# Side-chain swaps in a minibinder designed against TsaE

The target was tRNA threonylcarbamoyladenosine biosynthesis protein TsaE, from unclassified Elusimicrobiota.

Target sequence: MKTFISKSAENTIKIGLAIAKNIKNRDIICLIGPLGAGKTVLAQSICKGLKVKDFVNSPSYKIVNQYNGKYPVYHIDLYRLNSVKEIDELGLDDYIYDEGITIIEWADKLEKKNLPKKRIEIKIEIKSENERYIKWQRY

Starting minibinder: QSLEERFLEYLSNRFPAFYDSFFDVRLEGGFDDDGDFDAVIEKYIKSVSKEDAEEFKNIFKDFLKQ

Co-folded model of the target and the binder:
Amino acid sequence: MKTFISKSAENTIKIGLAIAKNIKNRDIICLIGPLGAGKTVLAQSICKGLKVKDFVNSPSYKIVNQYNGKYPVYHIDLYRLNSVKEIDELGLDDYIYDEGITIIEWADKLEKKNLPKKRIEIKIEIKSENERYIKWQRY
Amino acid sequence: QSLEERFLEYLSNRFPAFYDSFFDVRLEGGFDDDGDFDAVIEKYIKSVSKEDAEEFKNIFKDFLKQ
């Protein structure tokens, strides 16, 4: 596990760009943290590092956005899903076992059976208005 | 709280220019395990000027005395 202290949006962007350099095809990135922690900023910077040209927004209402960069990128936001049935109906297997990169915001909403065994977990903890602890772990 | 996390907090709060430099070097080294924290410190020291390396060594020694 590797920990970084981010003191600014610029620090978080640098972390996301560096994450992109350490990502391989079929990697699944699980972003975990409270509302306002910076999950979307991190997702945006990862996508930029993967050469995505599209405007990257949280897919909240759409649940899933698709982009093309160095790889296909599936950007999933589970924030609005509140039941096991809703998550099962999403069909995550179509994104997880396919070609490309999958980025899942609010991945802690997944039950263990739906959580990919091989994944990257990035946990963001809010320490103050401008300070985050960002913890990386590859499973 | 690990030694690494304590040092990161110490450095970021008291020596922000060195923290920014250390932060950047760690990111360039990737996310693979670099070994123990002493190896991480030595890798940084080798990547900067002799003047900055000497000052950073003194900062780390003072931290260890905490």

Every structure and binding outcome here is a computational prediction, and none comes from an assay.

## Trial 1: E5->L + D20->S

In the binder's first helix, E5 rested against target T3, while D20, in the second, had no lasting contact with TsaE. Modeling suggested that with E5->L + D20->S the binder gained a great deal of affinity. This variant became the reference, the best design so far and the base for further swaps.

L5 reached target I5 and Y133 as well as T3, while S20 stayed uninvolved. Leucine plausibly suited those largely nonpolar neighbors better than charged glutamate, though neither swap was tested alone.

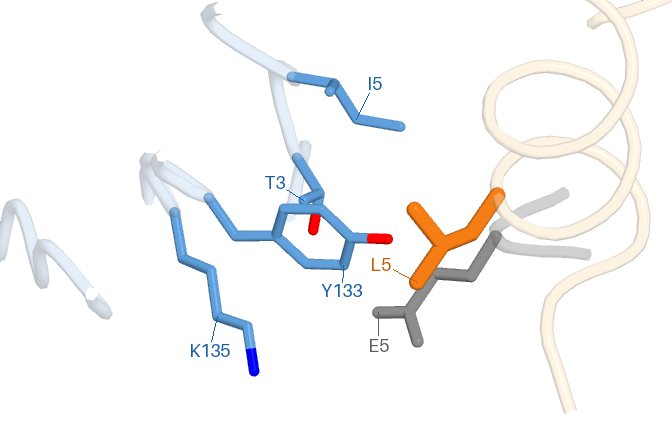
E5->L beside target T3, I5, Y133 and K135, with the old side chain gray, the new one orange and target residues blue. In every panel, a dashed line is a polar contact in that particular model; the text follows the consensus of the predictions, so the two can differ.

## Trial 2: L8->R + G30->V

The binder's first-helix L8 grazed target T3 and I5, and its loop residue G30 made a backbone hydrogen bond to target K2. Versus the reference, the double variant was predicted to be the far weaker binder. It could not be placed reliably on TsaE, and either swap might have been responsible.

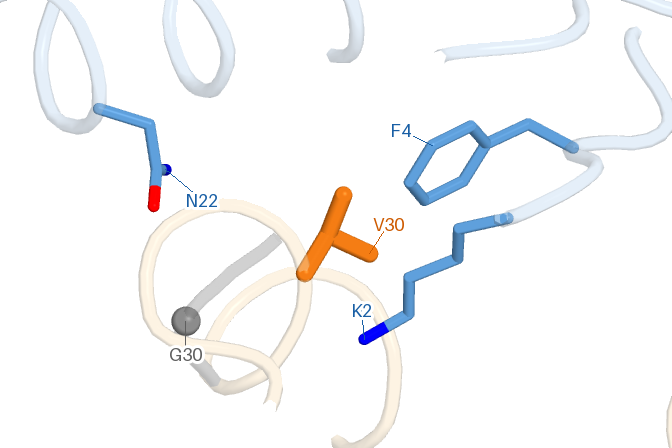
G30->V near target K2, F4 and N22, with the variant overlaid on the earlier pose.

## Trial 3: F23->L

F23, in the binder's second helix, lay against N11, K14 and I15 on a target helix. With F23->L, predicted binding was roughly preserved, and the reference stood.

Of those partners, the smaller leucine kept only N11. New contacts from binder S12 to target K7 and binder Y19 to target I5 may have offset the loss.

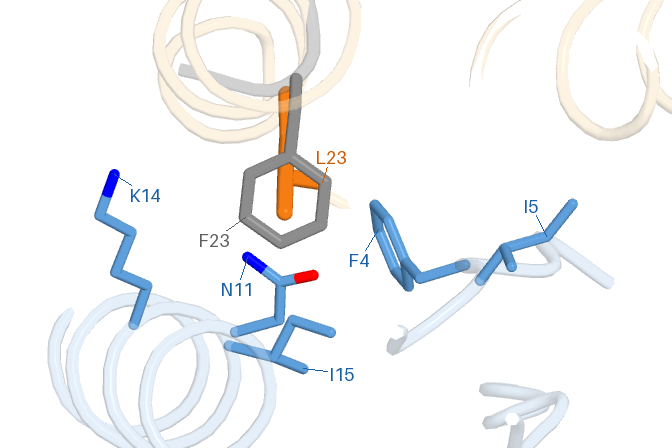
F23->L among target F4, I5, N11, K14 and I15.

## Trial 4: L8->R

This time binder L8, lightly touching target T3 and I5, was changed alone. Against the reference, L8->R was predicted to leave a much poorer binder.

No dependable bound arrangement emerged, so this swap was enough to account for trial 2. A long, charged arginine was probably hard to accommodate beside the target's hydrophobic I5.

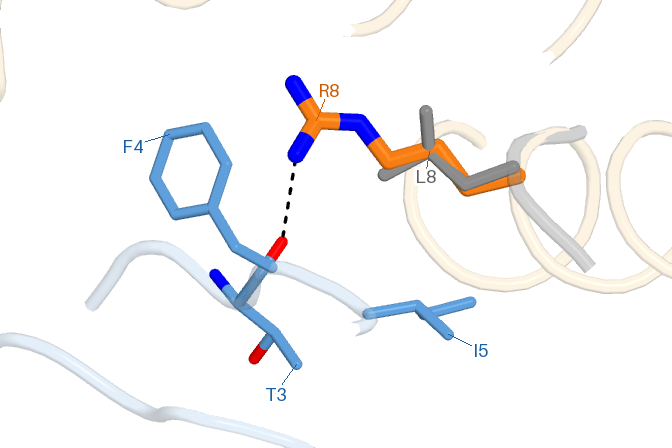
L8->R beside target T3, F4 and I5.

## Trial 5: E9->A + F23->Q

Binder E9, in the first helix, leaned on target I5 and Y133 and hydrogen-bonded to the latter, while binder F23 covered target N11, K14 and I15. Together, the swaps were predicted to impair binding.

A9 lost the hydrogen bond and only brushed its partners, and Q23 touched target F4 instead. Losing either the polar link or the aromatic cover could explain the decline.

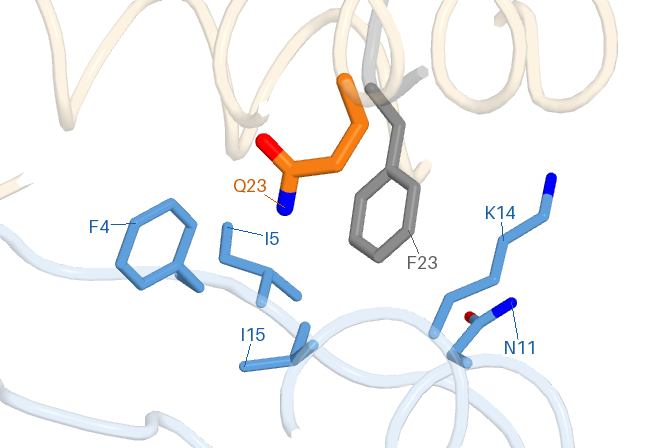
F23->Q among target F4, I5, N11, K14 and I15.

## Trial 6: G29->N

G29, at the end of the binder's second helix, just skimmed target N22. With G29->N applied, binding was expected to stay about flat, and the reference was kept. Asparagine found no regular partner on TsaE, suggesting that this position contributed little.

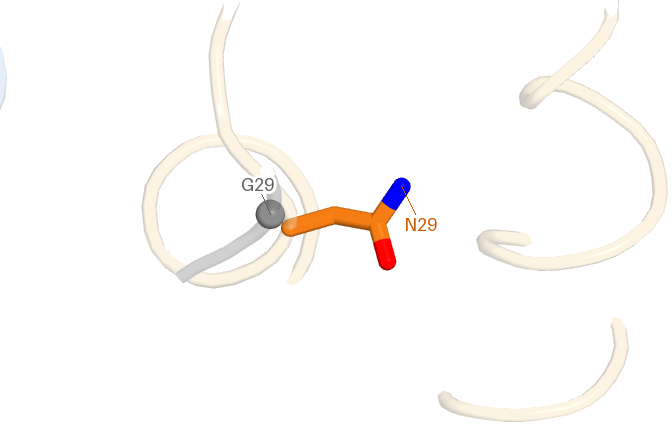
G29->N, with no target residue near enough to draw.

## Trial 7: Y19->F + F31->L

The binder's second-helix Y19 hydrogen-bonded to the backbone of target I5. Its loop residue F31 nestled among target F4, A18, I19, N22 and W136, with a backbone hydrogen bond to N22. Modeling suggested that the paired swaps cost much affinity.

F19 touched I5 but lacked the hydroxyl for the bond. L31 kept the same neighbors, yet its backbone bonded to target K2, which binder G30 released. Binder D32 also lost links to target W136 and R138. The missing hydroxyl, the rearranged loop contacts or both may have mattered.

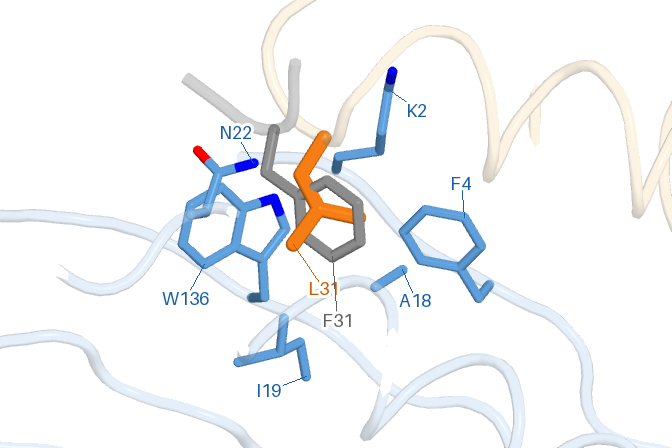
F31->L among target K2, F4, A18, I19, N22 and W136.

## Trial 8: V25->T

V25, in the binder's second helix, made no persistent contact with TsaE. Versus the reference, the V25->T variant was predicted to be the weaker binder.

Threonine also stayed off the target, while neighboring R26 moved away from target K2. These contacts offer no clear explanation, though a polar group may have unsettled the binder's own packing.

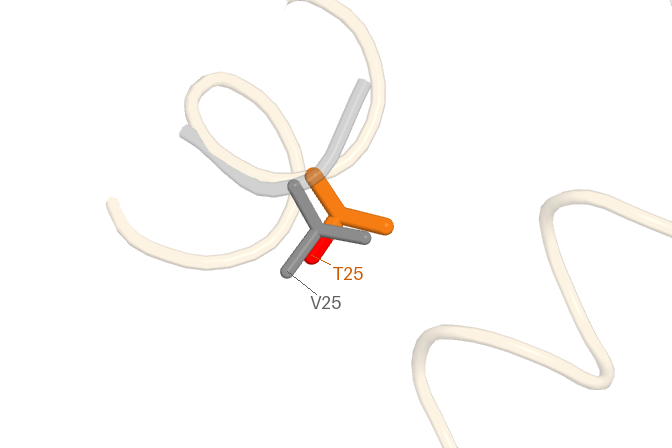
V25->T, with no target residue close enough to show.

## Trial 9: D24->Y + D34->E

The binder's second-helix D24 formed a salt bridge with target K14, and its loop residue D34 had no regular partner. In the double mutant, predicted binding was greatly diminished.

Y24 lay against K14 but could not pair with its charge, and E34 remained unengaged. The lost salt bridge is a plausible cause, although the swaps were not separated.

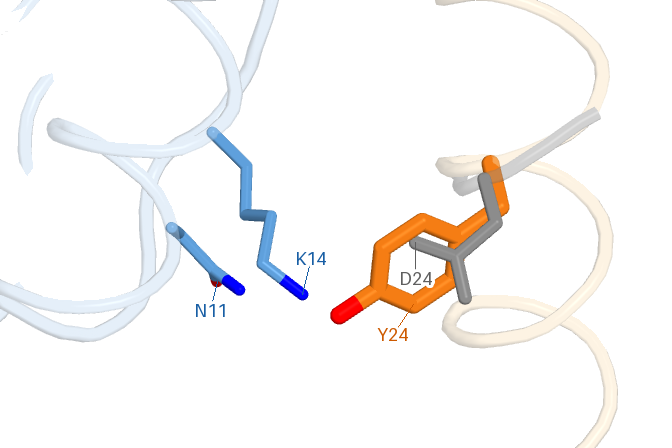
D24->Y beside target N11 and K14.

## Trial 10: D34->E + V48->A

Neither D34 nor V48, both in binder loops, consistently touched TsaE. Against the reference, D34->E + V48->A was predicted to leave a far poorer binder.

A48 stayed clear, but E34 met target K2 and hydrogen-bonded to T3, and binder Y19 gained contacts. Meanwhile, binder D24, F31 and D32 lost their polar links to target K14, N22 and W136, respectively. The binder apparently shifted, trading useful interactions for less valuable ones.

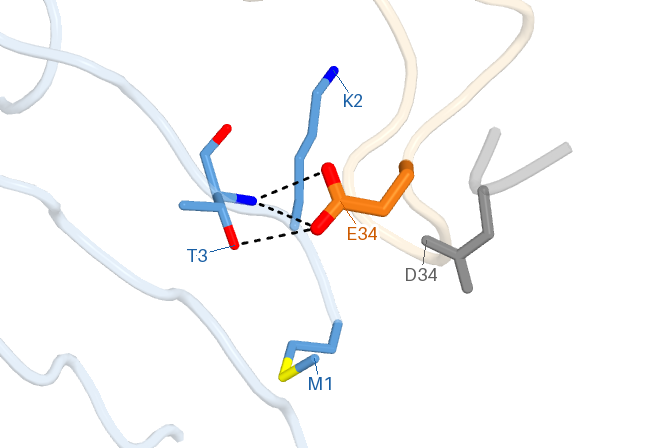
D34->E near target M1, K2 and T3, with the old binder overlaid on the new pose.

## Trial 11: G30->V

Binder G30, which held target K2 through a backbone hydrogen bond, was now swapped alone. G30->V was predicted to improve binding, and it joined L5 and S20 in the new reference.

Valine kept the bond and added contact with target K2 and F4, likely covering nonpolar surface that glycine left bare. Binder R26 also no longer sat near K2's like charge. In trial 2, L8->R had evidently masked this benefit.

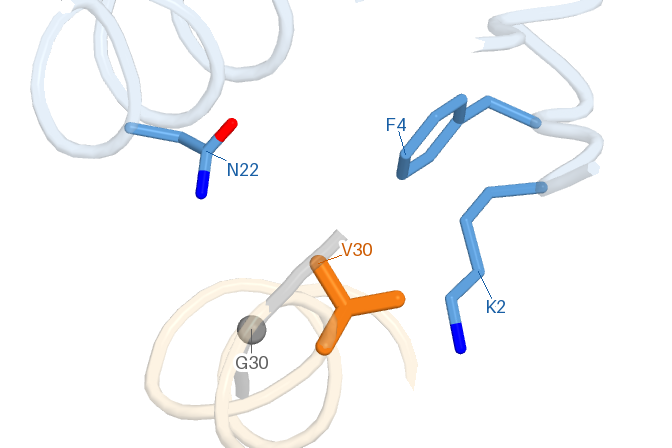
G30->V beside target K2, F4 and N22.

## Trial 12: F23->L

In the new reference, binder F23 still lay across target N11, K14 and I15. With F23->L applied here, binding was expected to go down.

Leucine again kept only N11. Unlike in trial 3, binder Y19 gained no contact with target I5, so the smaller side chain may have been less well compensated.

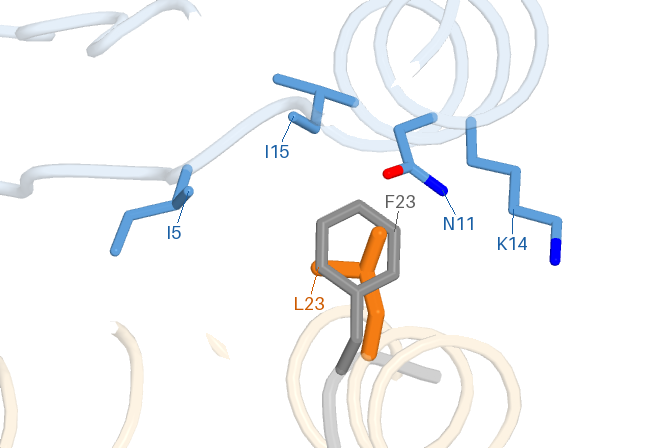
F23->L near target I5, N11, K14 and I15.

## Trial 13: F31->Y

Binder F31 was surrounded by target K2, F4, A18, I19, N22 and W136. Modeling suggested that F31->Y brought a large loss of affinity.

Tyrosine left all those partners and touched target K21 instead. The mostly hydrophobic pocket probably had no comfortable place for an added hydroxyl.

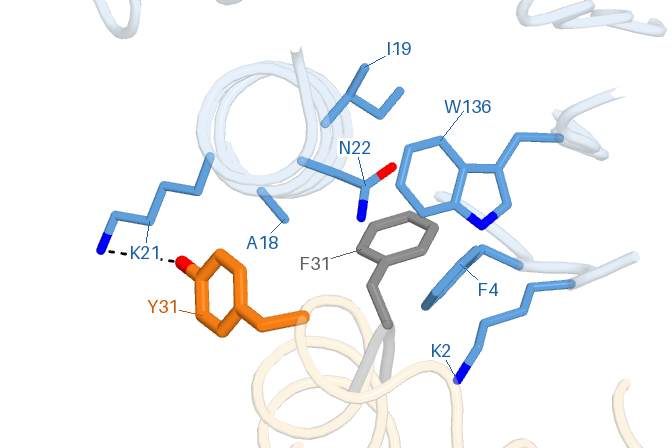
F31->Y with target K2, F4, A18, I19, K21, N22 and W136.

## Trial 14: L8->R + G35->I

Binder L8 rested on target I5, and G35, in a binder loop, grazed target K2. Versus the reference, this variant was expected to be much the weaker binder.

Its position on TsaE was uncertain. Since L8->R had done the same alone, little could be learned about G35->I.

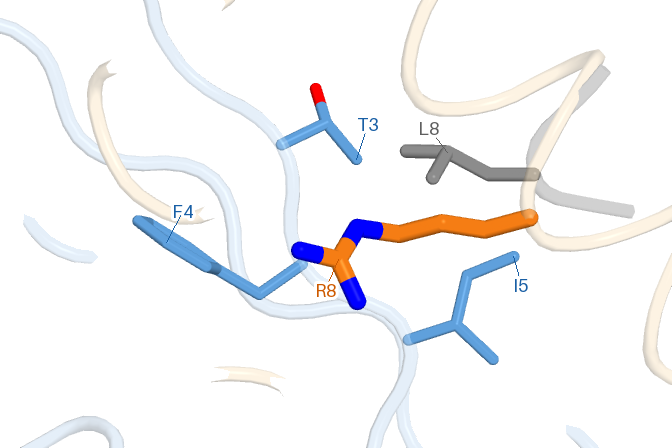
L8->R near target T3, F4 and I5, with the variant overlaid on the earlier pose.

## Trial 15: L8->R + F23->L

These swaps altered both interface helices, where binder L8 met target I5 and binder F23 met target N11, K14 and I15. The mutant's predicted binding was sharply diminished.

No trustworthy complex emerged, as with every variant carrying R8, so the arginine was the likely main cause.

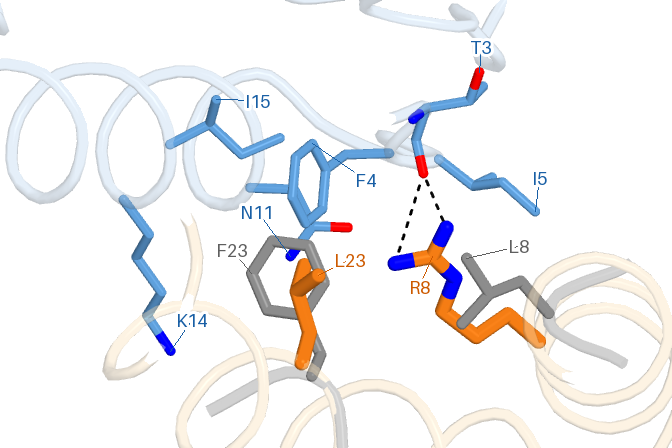
L8->R + F23->L with target T3, F4, I5, N11, K14 and I15.

## Trial 16: Q1->M + F23->L

The binder's terminal Q1 had no settled partner, while its F23 covered target N11, K14 and I15. Against the reference, Q1->M + F23->L was predicted to leave a poorer binder.

M1 merely brushed target Y133, and L23 again kept only N11. The outcome resembled trial 12, suggesting that methionine did little to compensate.

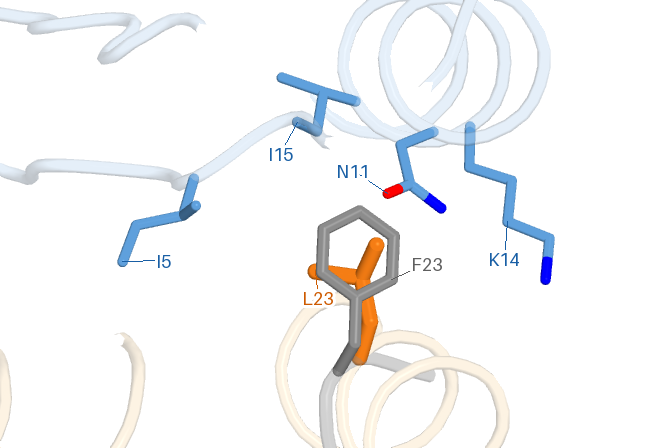
F23->L beside target I5, N11, K14 and I15.

## Trial 17: Y19->I

Binder Y19 reached across to hydrogen-bond with the backbone of target I5. Y19->I was predicted to impair binding severely.

The shorter, nonpolar isoleucine made no lasting contact with TsaE. Both replacements tried here removed the hydroxyl, which points to that hydrogen bond as an anchor.

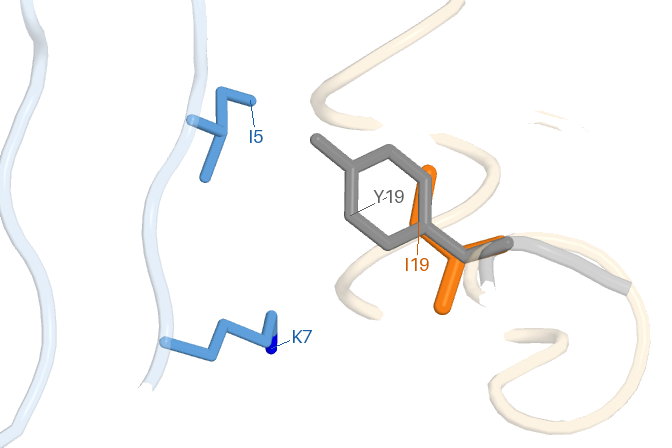
Y19->I near target I5 and K7.

## Trial 18: L27->Q

L27, in the binder's second helix, sat among target F4, K14, I15 and A18. With L27->Q applied, binding was expected to fall steeply.

The variant had no reliable placement on the target. Burying a polar amide in this greasy patch was probably too costly.

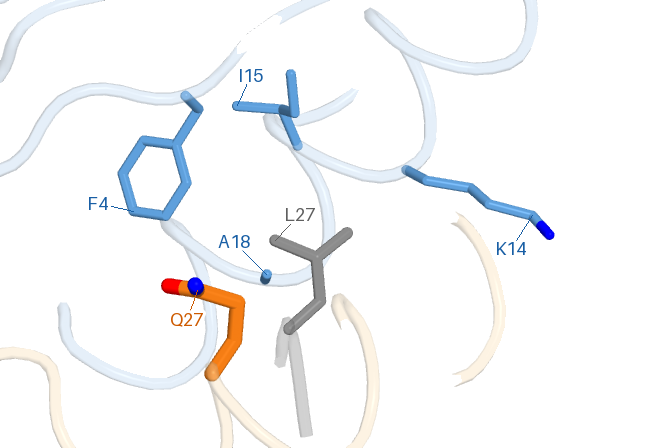
L27->Q among target F4, K14, I15 and A18.

## The best design

The best design came from trial 11 and carried E5->L + D20->S + G30->V. It was predicted to bind far better than the start, with a confidently modeled interface.

Final sequence: QSLELRFLEYLSNRFPAFYSSFFDVRLEGVFDDDGDFDAVIEKYIKSVSKEDAEEFKNIFKDFLKQ

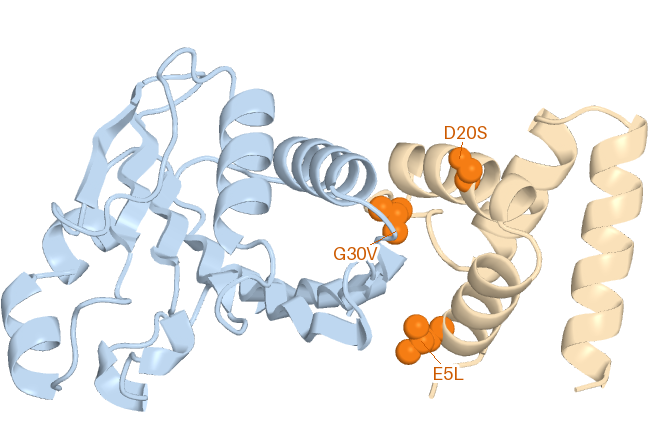
The final complex, with the target pale blue, the binder pale orange and side chains that differ from the start as orange spheres.

## What TsaE wants from a binder

The predictions favor nonpolar cover along the target strand from K2 to I5, supplied by leucines at binder positions 5 and 8 and valine at 30. Between that strand and the neighboring target helix, they favor leucine at binder position 27 and phenylalanine at 31. Phenylalanine is also the safer choice at 23, where leucine was tolerated in only one background.

They also favor keeping the binder's polar links, most clearly Y19 to the backbone of target I5. The evidence for binder D24 with target K14, and binder E9 with target Y133, comes only from paired swaps.

On the binder, the predictions argue against arginine at 8, glutamine at 27, tyrosine at 31 and losing the hydroxyl at 19. Even away from the interface, they favor valine over threonine at 25.